# Varying a nanobody against YosT

Our target is YosT, the SPbeta prophage-derived putative transcriptional regulator of Bacillus subtilis.

Target sequence: MKITIEELPELRIAYFRNVGEYGGKQNKELMESFKKWAQLNGVFHNSVILGIPQDDPSITPKEECRYDVGVVLNEDFNVLQPAQVGKLPGGKYAVFLLDHTKEAVSEFWGNIFSEIEKNSLTMRGEPIIERYTSQMIDNHLCEVLVPIQ

Starting nanobody, numbered sequentially along the chain: QVQLVESGGGLVQAGGSLRLSCAASRYTLRDFNVAWFRRAPGKEREFVAAIRRGGDSTYYADSVKGRFTISRDHAKNTVSLQMNSLRPEDTAVYYCAILVFFSFFYGGETYHYWGQGTRVTVSA

The two are predicted to dock like this:
Amino acid sequence: MKITIEELPELRIAYFRNVGEYGGKQNKELMESFKKWAQLNGVFHNSVILGIPQDDPSITPKEECRYDVGVVLNEDFNVLQPAQVGKLPGGKYAVFLLDHTKEAVSEFWGNIFSEIEKNSLTMRGEPIIERYTSQMIDNHLCEVLVPIQ
Amino acid sequence: QVQLVESGGGLVQAGGSLRLSCAASRYTLRDFNVAWFRRAPGKEREFVAAIRRGGDSTYYADSVKGRFTISRDHAKNTVSLQMNSLRPEDTAVYYCAILVFFSFFYGGETYHYWGQGTRVTVSA
């Protein structure tokens, strides 16, 4: 698995939030509606899209789990409804490039702690994030960002 | 490597109290979701209590609500489980775990980094 270390500034994002059970149809519908909003507001092309699971369903009731889909903004963009403004924490991230397939994600999940230990990395506890451009989406690629110290 | 070490187990009479502690090397426990699980003899591991990263949000299994309290001590880098009004059915090995969640369009899973466990025995 290829690992790149990136230092990110704190980033301002515009996002939609779904509250409820993660995965499947709900996340797909959230992403599609967000893409349409971003296109209509001129923030989709050449943008960086983020998928952010804010909660862990093993300890948070399924109906309360929050999943955010967002786009990185410049400081001056005025965010309009239904999007909300949030922030991505600055700091170091271990970045993994994956095929955006069920198989590649399952393999990544099966190996994540082993890869972190193998590379002598120490995780921060913030959410593990999906990142992609529209080009990555078209090519069935994504990046997974693991916050590290 | 991350190492989680539980302590505070022992033998106690029903109605008594024990305080379990979970300590970690290398990882700052306040930054993670941390949970206690238990495994009674002949049973599967079951959830007991959790504390959410970065805050004071806590969650409890119904069987322990009102009797158990999970808490953090940032200065000591520990998570504790205060167990009051203990019952014989609380007898189990208790495990601390760091929880790491990854979600993807196809679903998500929680990884548990388990401690060694500490035995609690509650006599009638």

Every structure and outcome here is a computer prediction of binding, and none has been measured.

## CDR1 and the aromatic contacts of CDR3

We begin in the nanobody's CDR1, changing arginine 26 to isoleucine, aspartate 31 to tyrosine and phenylalanine 32 to tyrosine. The predicted effect is strongly negative. Originally, Arg26 hydrogen-bonds to the target's Thr122, and Phe32 lies along its loop from Met123 to Gly125. The variant cannot be placed reliably, so we have no new contacts to inspect. The starting design remains the incumbent, our best so far and the basis of each step until something beats it.

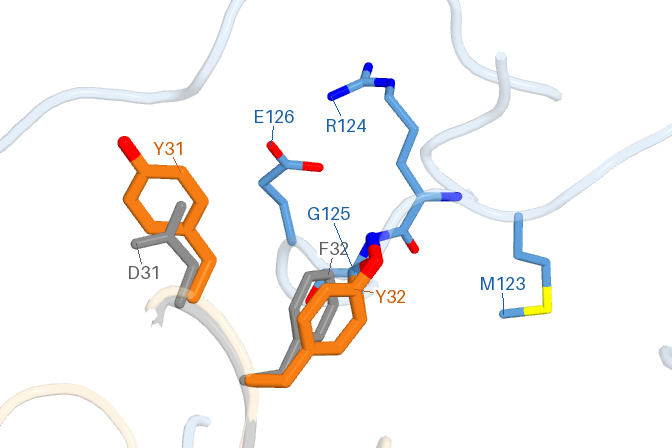
Phenylalanine 32 and aspartate 31 to tyrosine near target Met123 to Glu126, with the old binder overlaid on the new pose, old side chains gray, new ones orange and target residues blue. The close-ups each come from a single predicted structure, whose polar contacts are dashed; only those that persist from model to model count as bonds in the text.

In CDR3, we change valine 100 to leucine and glutamate 109 to isoleucine, with a negative predicted effect. Leu100 keeps valine's partners, target Phe113 and Met123. Ile109 still touches target Trp109 but cannot make glutamate's hydrogen bond to it. CDR1 also loses hydrogen bonds to target Thr122 and Met123, so the cost may lie in these polar contacts.

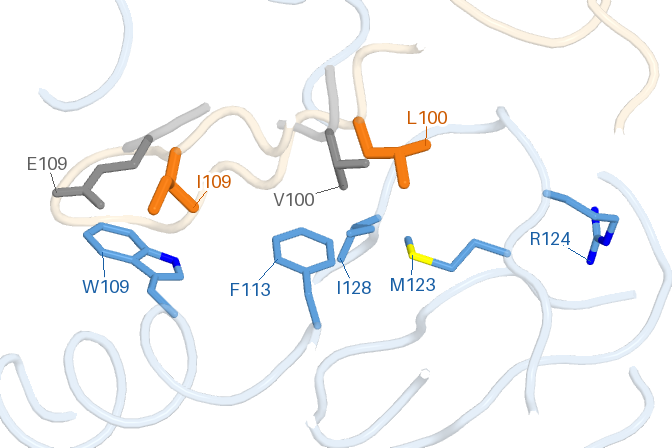
Valine 100 to leucine and glutamate 109 to isoleucine, with target Trp109, Phe113 and Met123.

Now take tyrosine 27 to isoleucine, phenylalanine 104 to leucine and glutamate 109 to threonine. Here the prediction is strongly negative. The old residues engage separate patches of the target: Tyr27 at Thr122 and Met123, Phe104 around His100 and Val105, and Glu109 at Trp109. Disturbing them together may be too much, but without a dependable structure we cannot divide the blame.

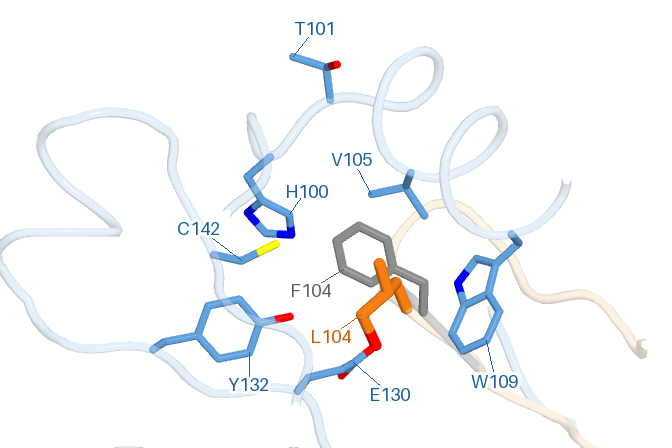
Phenylalanine 104 to leucine, among target His100, Val105, Glu130 and Cys142.

Next come valine 100 to phenylalanine, tyrosine 106 to proline and tyrosine 111 to leucine. The predicted effect is positive, and this becomes the incumbent. Phe100 reaches target Trp109 as well as Phe113 and Met123, while Leu111 preserves tyrosine's contacts with those same target rings. Pro106 gives up packing against target Thr101 and Lys102. A larger ring at 100 plausibly fills this hydrophobic patch better, and proline may restrain the loop, though no change is tested alone.

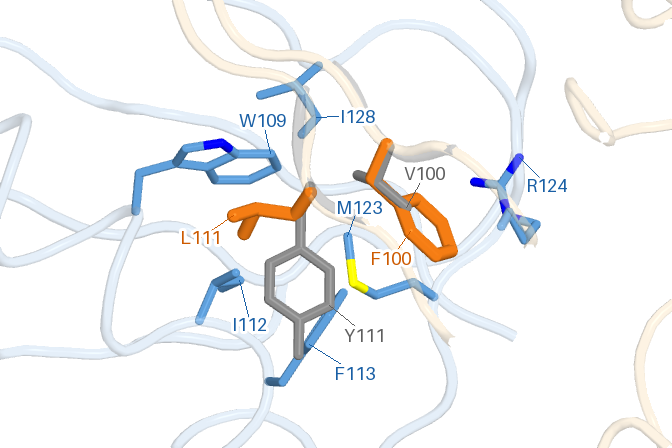
Valine 100 to phenylalanine and tyrosine 111 to leucine, beside target Trp109, Phe113 and Met123.

On that background we change phenylalanine 32 to histidine and phenylalanine 105 to arginine. A slightly positive predicted effect carries both forward. His32 rests against target Arg124 and Gly125, as phenylalanine did. Arg105 exchanges packing along target His100 to Lys102 for a hydrogen bond to Ser106. Neither position seems to need a hydrophobic ring.

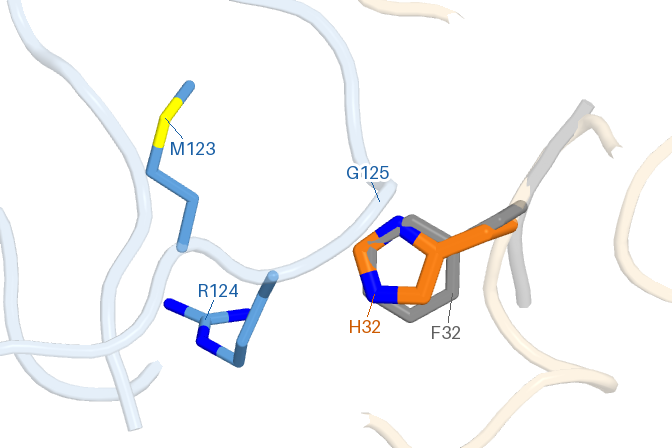
Phenylalanine 32 to histidine, alongside target Met123, Arg124 and Gly125.

## The middle of CDR3

This step combines valine 34 to isoleucine, phenylalanine 102 to tryptophan and phenylalanine 104 to glycine. Its predicted effect is negative. Position 34 makes no lasting contact either way, and Trp102 stays in the hydrophobic pocket around target Val105, Trp109 and Ile128. Gly104, however, only grazes target Val105, which phenylalanine packed against. Removing that side chain could leave a gap or loosen the loop.

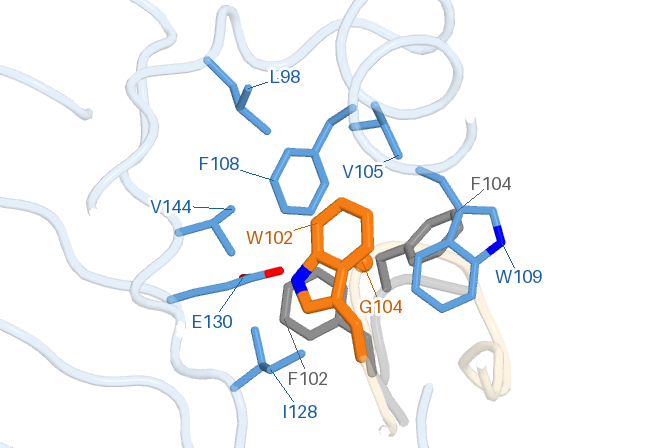
Phenylalanine 102 to tryptophan and phenylalanine 104 to glycine, with target Val105, Phe108, Trp109 and Ile128.

What about arginine 30 to serine, phenylalanine 104 to glycine and histidine 112 to arginine? The predicted effect is probably negative. Position 30 has no stable partner, and 112 only brushes the target before and after. Gly104 again loses the packing against target Val105. As the change common to both steps, glycine is our likeliest suspect.

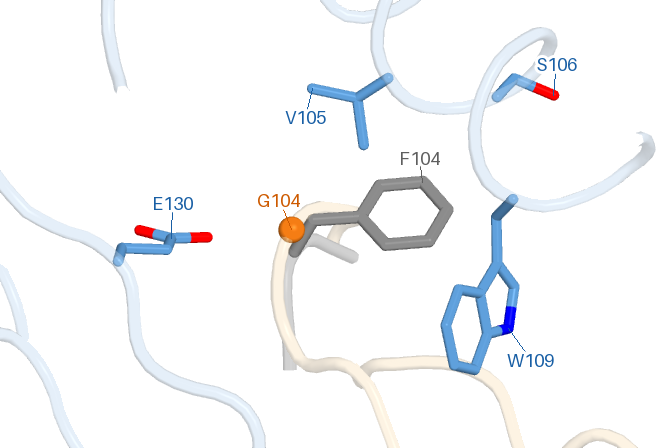
Phenylalanine 104 to glycine, near target Val105 and Glu130.

We then change phenylalanine 104 to leucine and histidine 112 to proline. The prediction is neutral, so the incumbent stays. Leu104 packs against target Val105 and Glu130, while Pro112 remains peripheral. The binder's Ser103 gains a hydrogen bond to that glutamate as its Phe102 loses touch with it. Apparently an aliphatic side chain can do the ring's job at 104.

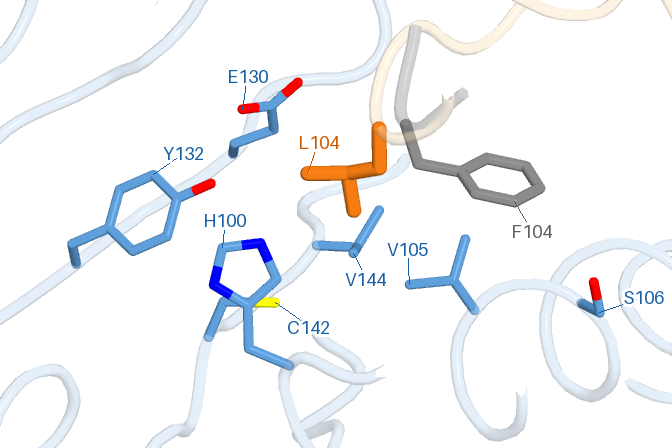
Phenylalanine 104 to leucine, with target His100, Val105 and Glu130.

Consider leucine 99 to histidine, phenylalanine 101 to arginine and serine 103 to leucine. Their predicted effect is strongly negative. In the incumbent, Leu99 is marginal, but Phe101 lies along the target from Pro53 to Pro57, and little Ser103 sits against target Tyr22 and Pro53. No trustworthy pose emerges for the variant. A charge replacing the ring, or crowding at 103, could each be responsible.

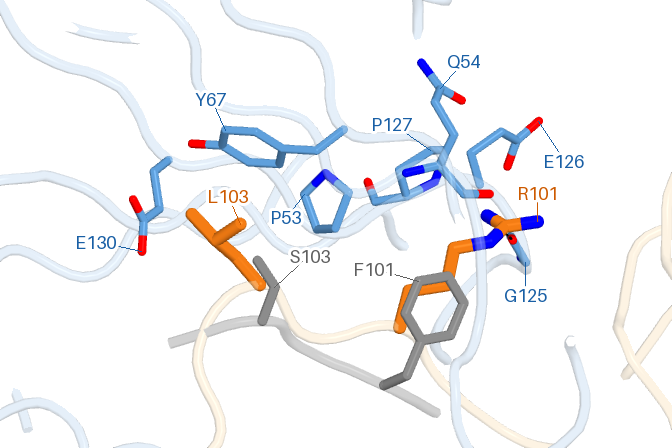
Phenylalanine 101 to arginine and serine 103 to leucine, near target Pro53, Gln54, Tyr67 and Pro127.

Our next step changes aspartate 31 to histidine, glycine 107 to tyrosine and glycine 108 to tryptophan. The effect is predicted to be negative. Gly107 makes a backbone hydrogen bond with target Tyr22, whereas Tyr107 packs around target Lys102, Val105 and Trp109. His31 and Trp108 hardly engage, and the binder's Phe102 loses target Glu130 and Val144. The added bulk may distort a turn that the flexible glycines allow.

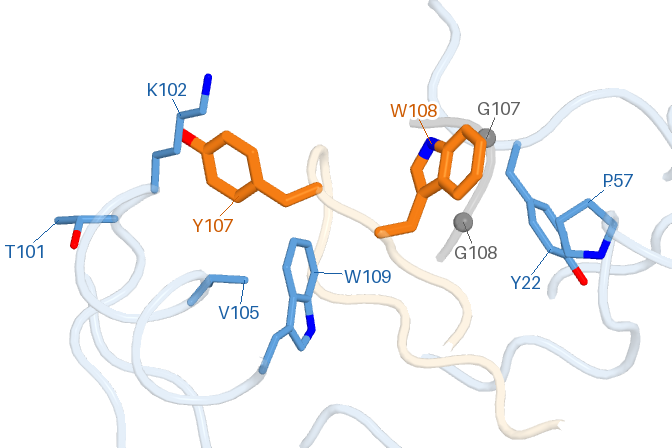
Glycine 107 to tyrosine and glycine 108 to tryptophan near target Tyr22, Lys102 and Trp109, with the old binder overlaid on the new pose.

Pairing aspartate 31 to glutamate with phenylalanine 104 to leucine gives a neutral predicted effect. Glu31 stays at the fringe, and Leu104 meets target His100, Val105 and Glu130. The bond from the binder's Ser103 to target Glu130 reappears, but its Arg26 loses a backbone hydrogen bond to target Gln149. Gains and losses may simply cancel.

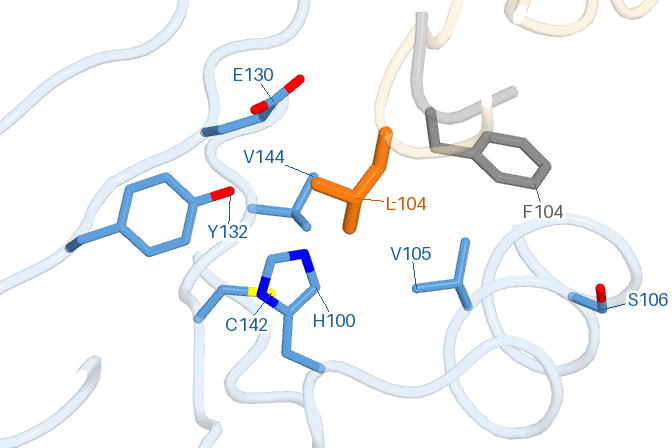
Phenylalanine 104 to leucine, beside target His100, Val105, Glu130 and Tyr132.

Now we change aspartate 31 to glutamate, glycine 55 to aspartate and phenylalanine 102 to tryptophan. Again the predicted effect is neutral. Glu31 and the binder's Asp55 make little or no contact. Trp102 keeps phenylalanine's partners, adds target Phe108 and hydrogen-bonds to target Glu130. The pocket seems to accept either ring, which further implicates Gly104 in the earlier Trp102 variant.

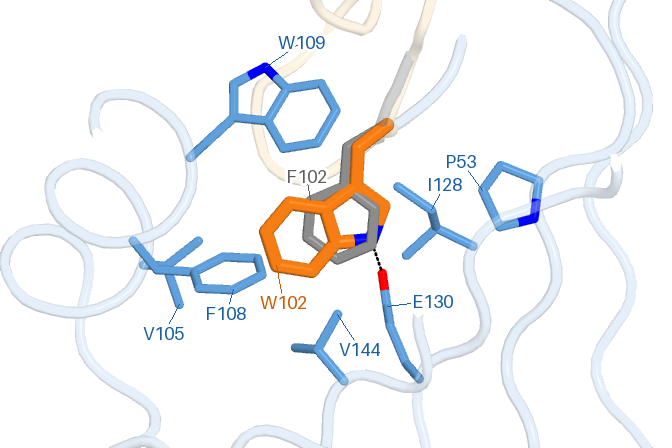
Phenylalanine 102 to tryptophan, among target Val105, Phe108, Trp109 and Glu130.

## Where the three CDRs meet the target's loops

Take histidine 32 to threonine, arginine 53 to tyrosine and serine 103 to valine. We get a strongly negative predicted effect. His32 and CDR2's Arg53 both rest on target Gly125, with arginine hydrogen-bonding to its backbone. The variant has no reliable placement. It may lose that hold on the loop, or branched Val103 may crowd target Tyr22 and Pro53, as leucine might have.

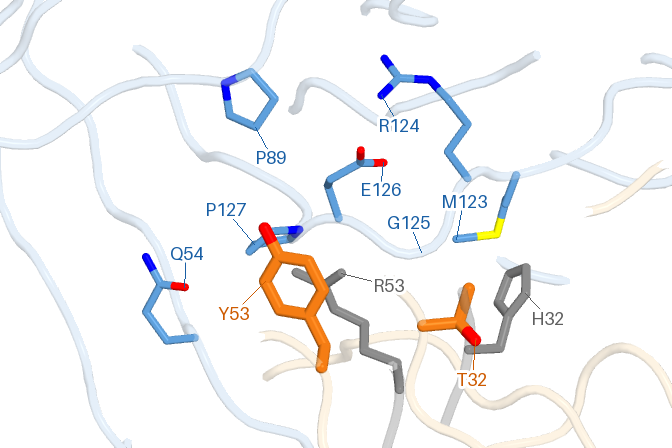
Arginine 53 to tyrosine and histidine 32 to threonine, by target Met123 to Pro127.

With phenylalanine 101 to histidine, glycine 108 to alanine and threonine 110 to glutamine, the predicted effect is also strongly negative. The whole pose shifts. His101 keeps target Gln54 and Asp55 but leaves Pro53, Asp56 and Pro57. Gln110 loses threonine's hydrogen bonds to target Asp56 and Ser58, and Ala108 now leans on target Trp109. This suggests that Phe101 and Thr110 help hold CDR3 in register.

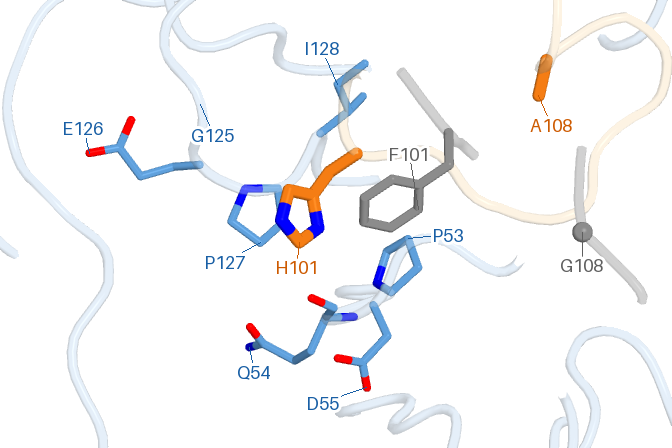
Phenylalanine 101 to histidine and glycine 108 to alanine, with target Gln54, Asp55, Glu126 and Pro127.

We turn to arginine 52 to lysine, arginine 105 to glycine and histidine 112 to phenylalanine. The prediction comes out neutral. Lys52 reproduces arginine's salt bridge with target Asp55 and hydrogen bond to Thr60, and it still sits near the like charge of target Arg66. Phe112 only skims the surface. Gly105 gives up the bond to target Ser106, which therefore looks dispensable.

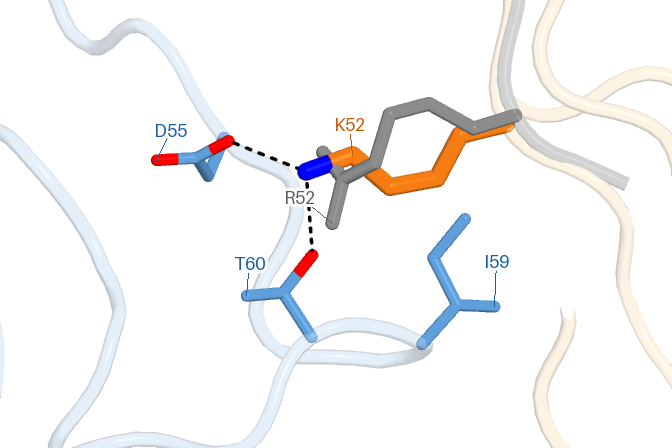
Arginine 52 to lysine, with target Asp55, Ile59 and Thr60.

Next are asparagine 33 to leucine, phenylalanine 101 to tryptophan and proline 106 to isoleucine. Their combined predicted effect is neutral. Trp101 covers the same stretch as phenylalanine and adds hydrogen bonds to the backbone of target Pro53 and Asp55. Leu33 keeps target Ile59 and adds Asp56, while Ile106 reaches target Lys102. A large aromatic seems to suit 101, but the contacts do not explain why these additions bring no gain.

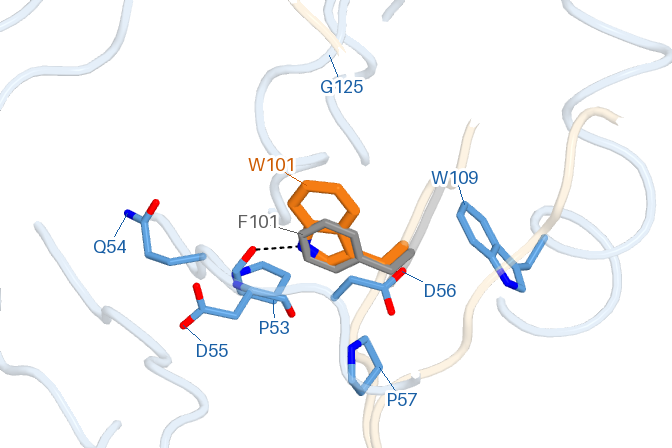
Phenylalanine 101 to tryptophan, along target Pro53 to Pro57.

## Around the target's Glu130 and the interface rim

Here we change serine 57 to arginine, serine 103 to alanine and arginine 105 to glycine, for a neutral predicted effect. Arg57 gains a salt bridge with target Glu64, while Gly105 again drops the bond to target Ser106. Ala103 fits against target Tyr22 and Pro53 just as serine does. Set beside the leucine and valine variants, this suggests that small size matters at 103.

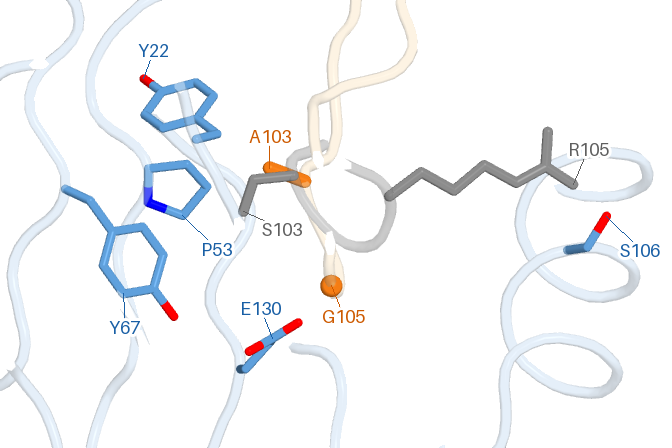
Serine 103 to alanine and arginine 105 to glycine, with target Tyr22, Pro53 and Ser106.

Now combine aspartate 31 to glutamate, phenylalanine 104 to leucine and histidine 112 to proline. The predicted effect is slightly positive, and all three enter the incumbent. Leu104 adds target Glu130 to the existing Val105 contact. The binder's Ser103 bonds to that glutamate, and its Arg105 settles against that valine. Glu31 and Pro112 remain marginal. We saw these gains in the neutral Leu104 variants too, so the contacts leave this small advantage unexplained.

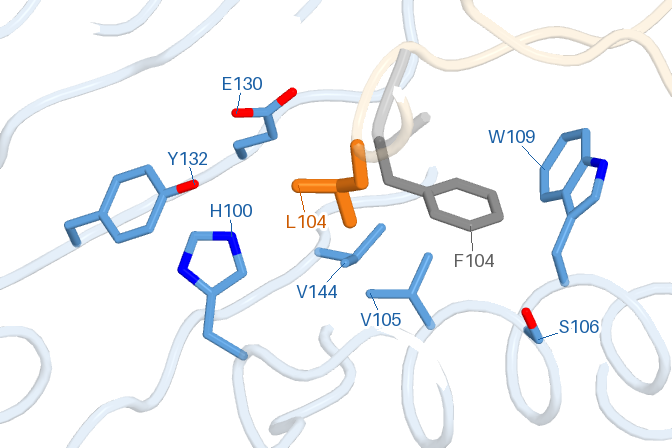
Phenylalanine 104 to leucine, near target Val105, Ser106, Trp109 and Glu130.

## The whole interface

That incumbent is our best design, predicted to bind far better than the start. It carries Glu31, His32, Phe100, Leu104, Arg105, Pro106, Leu111 and Pro112.

Final sequence: QVQLVESGGGLVQAGGSLRLSCAASRYTLREHNVAWFRRAPGKEREFVAAIRRGGDSTYYADSVKGRFTISRDHAKNTVSLQMNSLRPEDTAVYYCAILFFFSLRPGGETLPYWGQGTRVTVSA

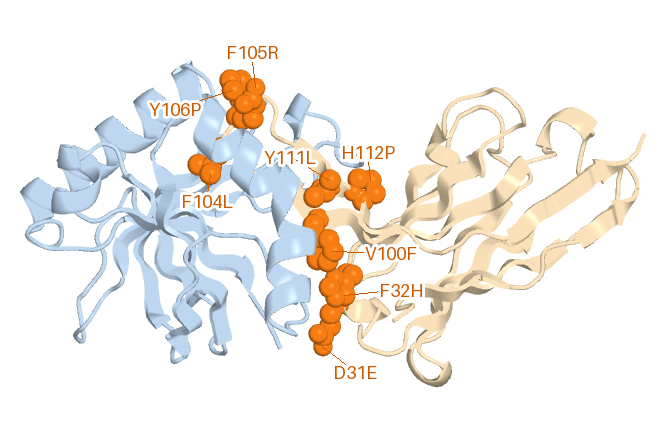
The final complex, with the target pale blue, the binder pale orange and side chains that differ from the start as orange spheres.

So what does YosT want from a binder? The predictions favor a CDR3 that covers the target's helical face at Val105, Phe108, Trp109 and Phe113 with hydrophobic side chains: phenylalanine at 100, phenylalanine or tryptophan at 102, leucine or phenylalanine at 104, and leucine at 111. Facing target Tyr22 and Pro53 to Ser58, they favor a large aromatic at 101, serine or alanine at 103, glycines at 107 and 108, and a hydrogen-bonding threonine at 110.

Around that core, the favored designs keep Arg26, Tyr27, a ring at 32 and Arg53 against the target's Thr122 to Gly125 loop. They also keep a positive charge at 52 for target Asp55, and Glu109 beside target Trp109. Binder positions 105, 106 and 112 look more forgiving.

Because the changes came in groups, these preferences are inferences. With that caution, the predictions argue against arginine or histidine at 101, branched side chains at 103, glycine at 104, bulky rings at 107 and 108, and giving up the hydrogen bonds made by Arg53 and Thr110.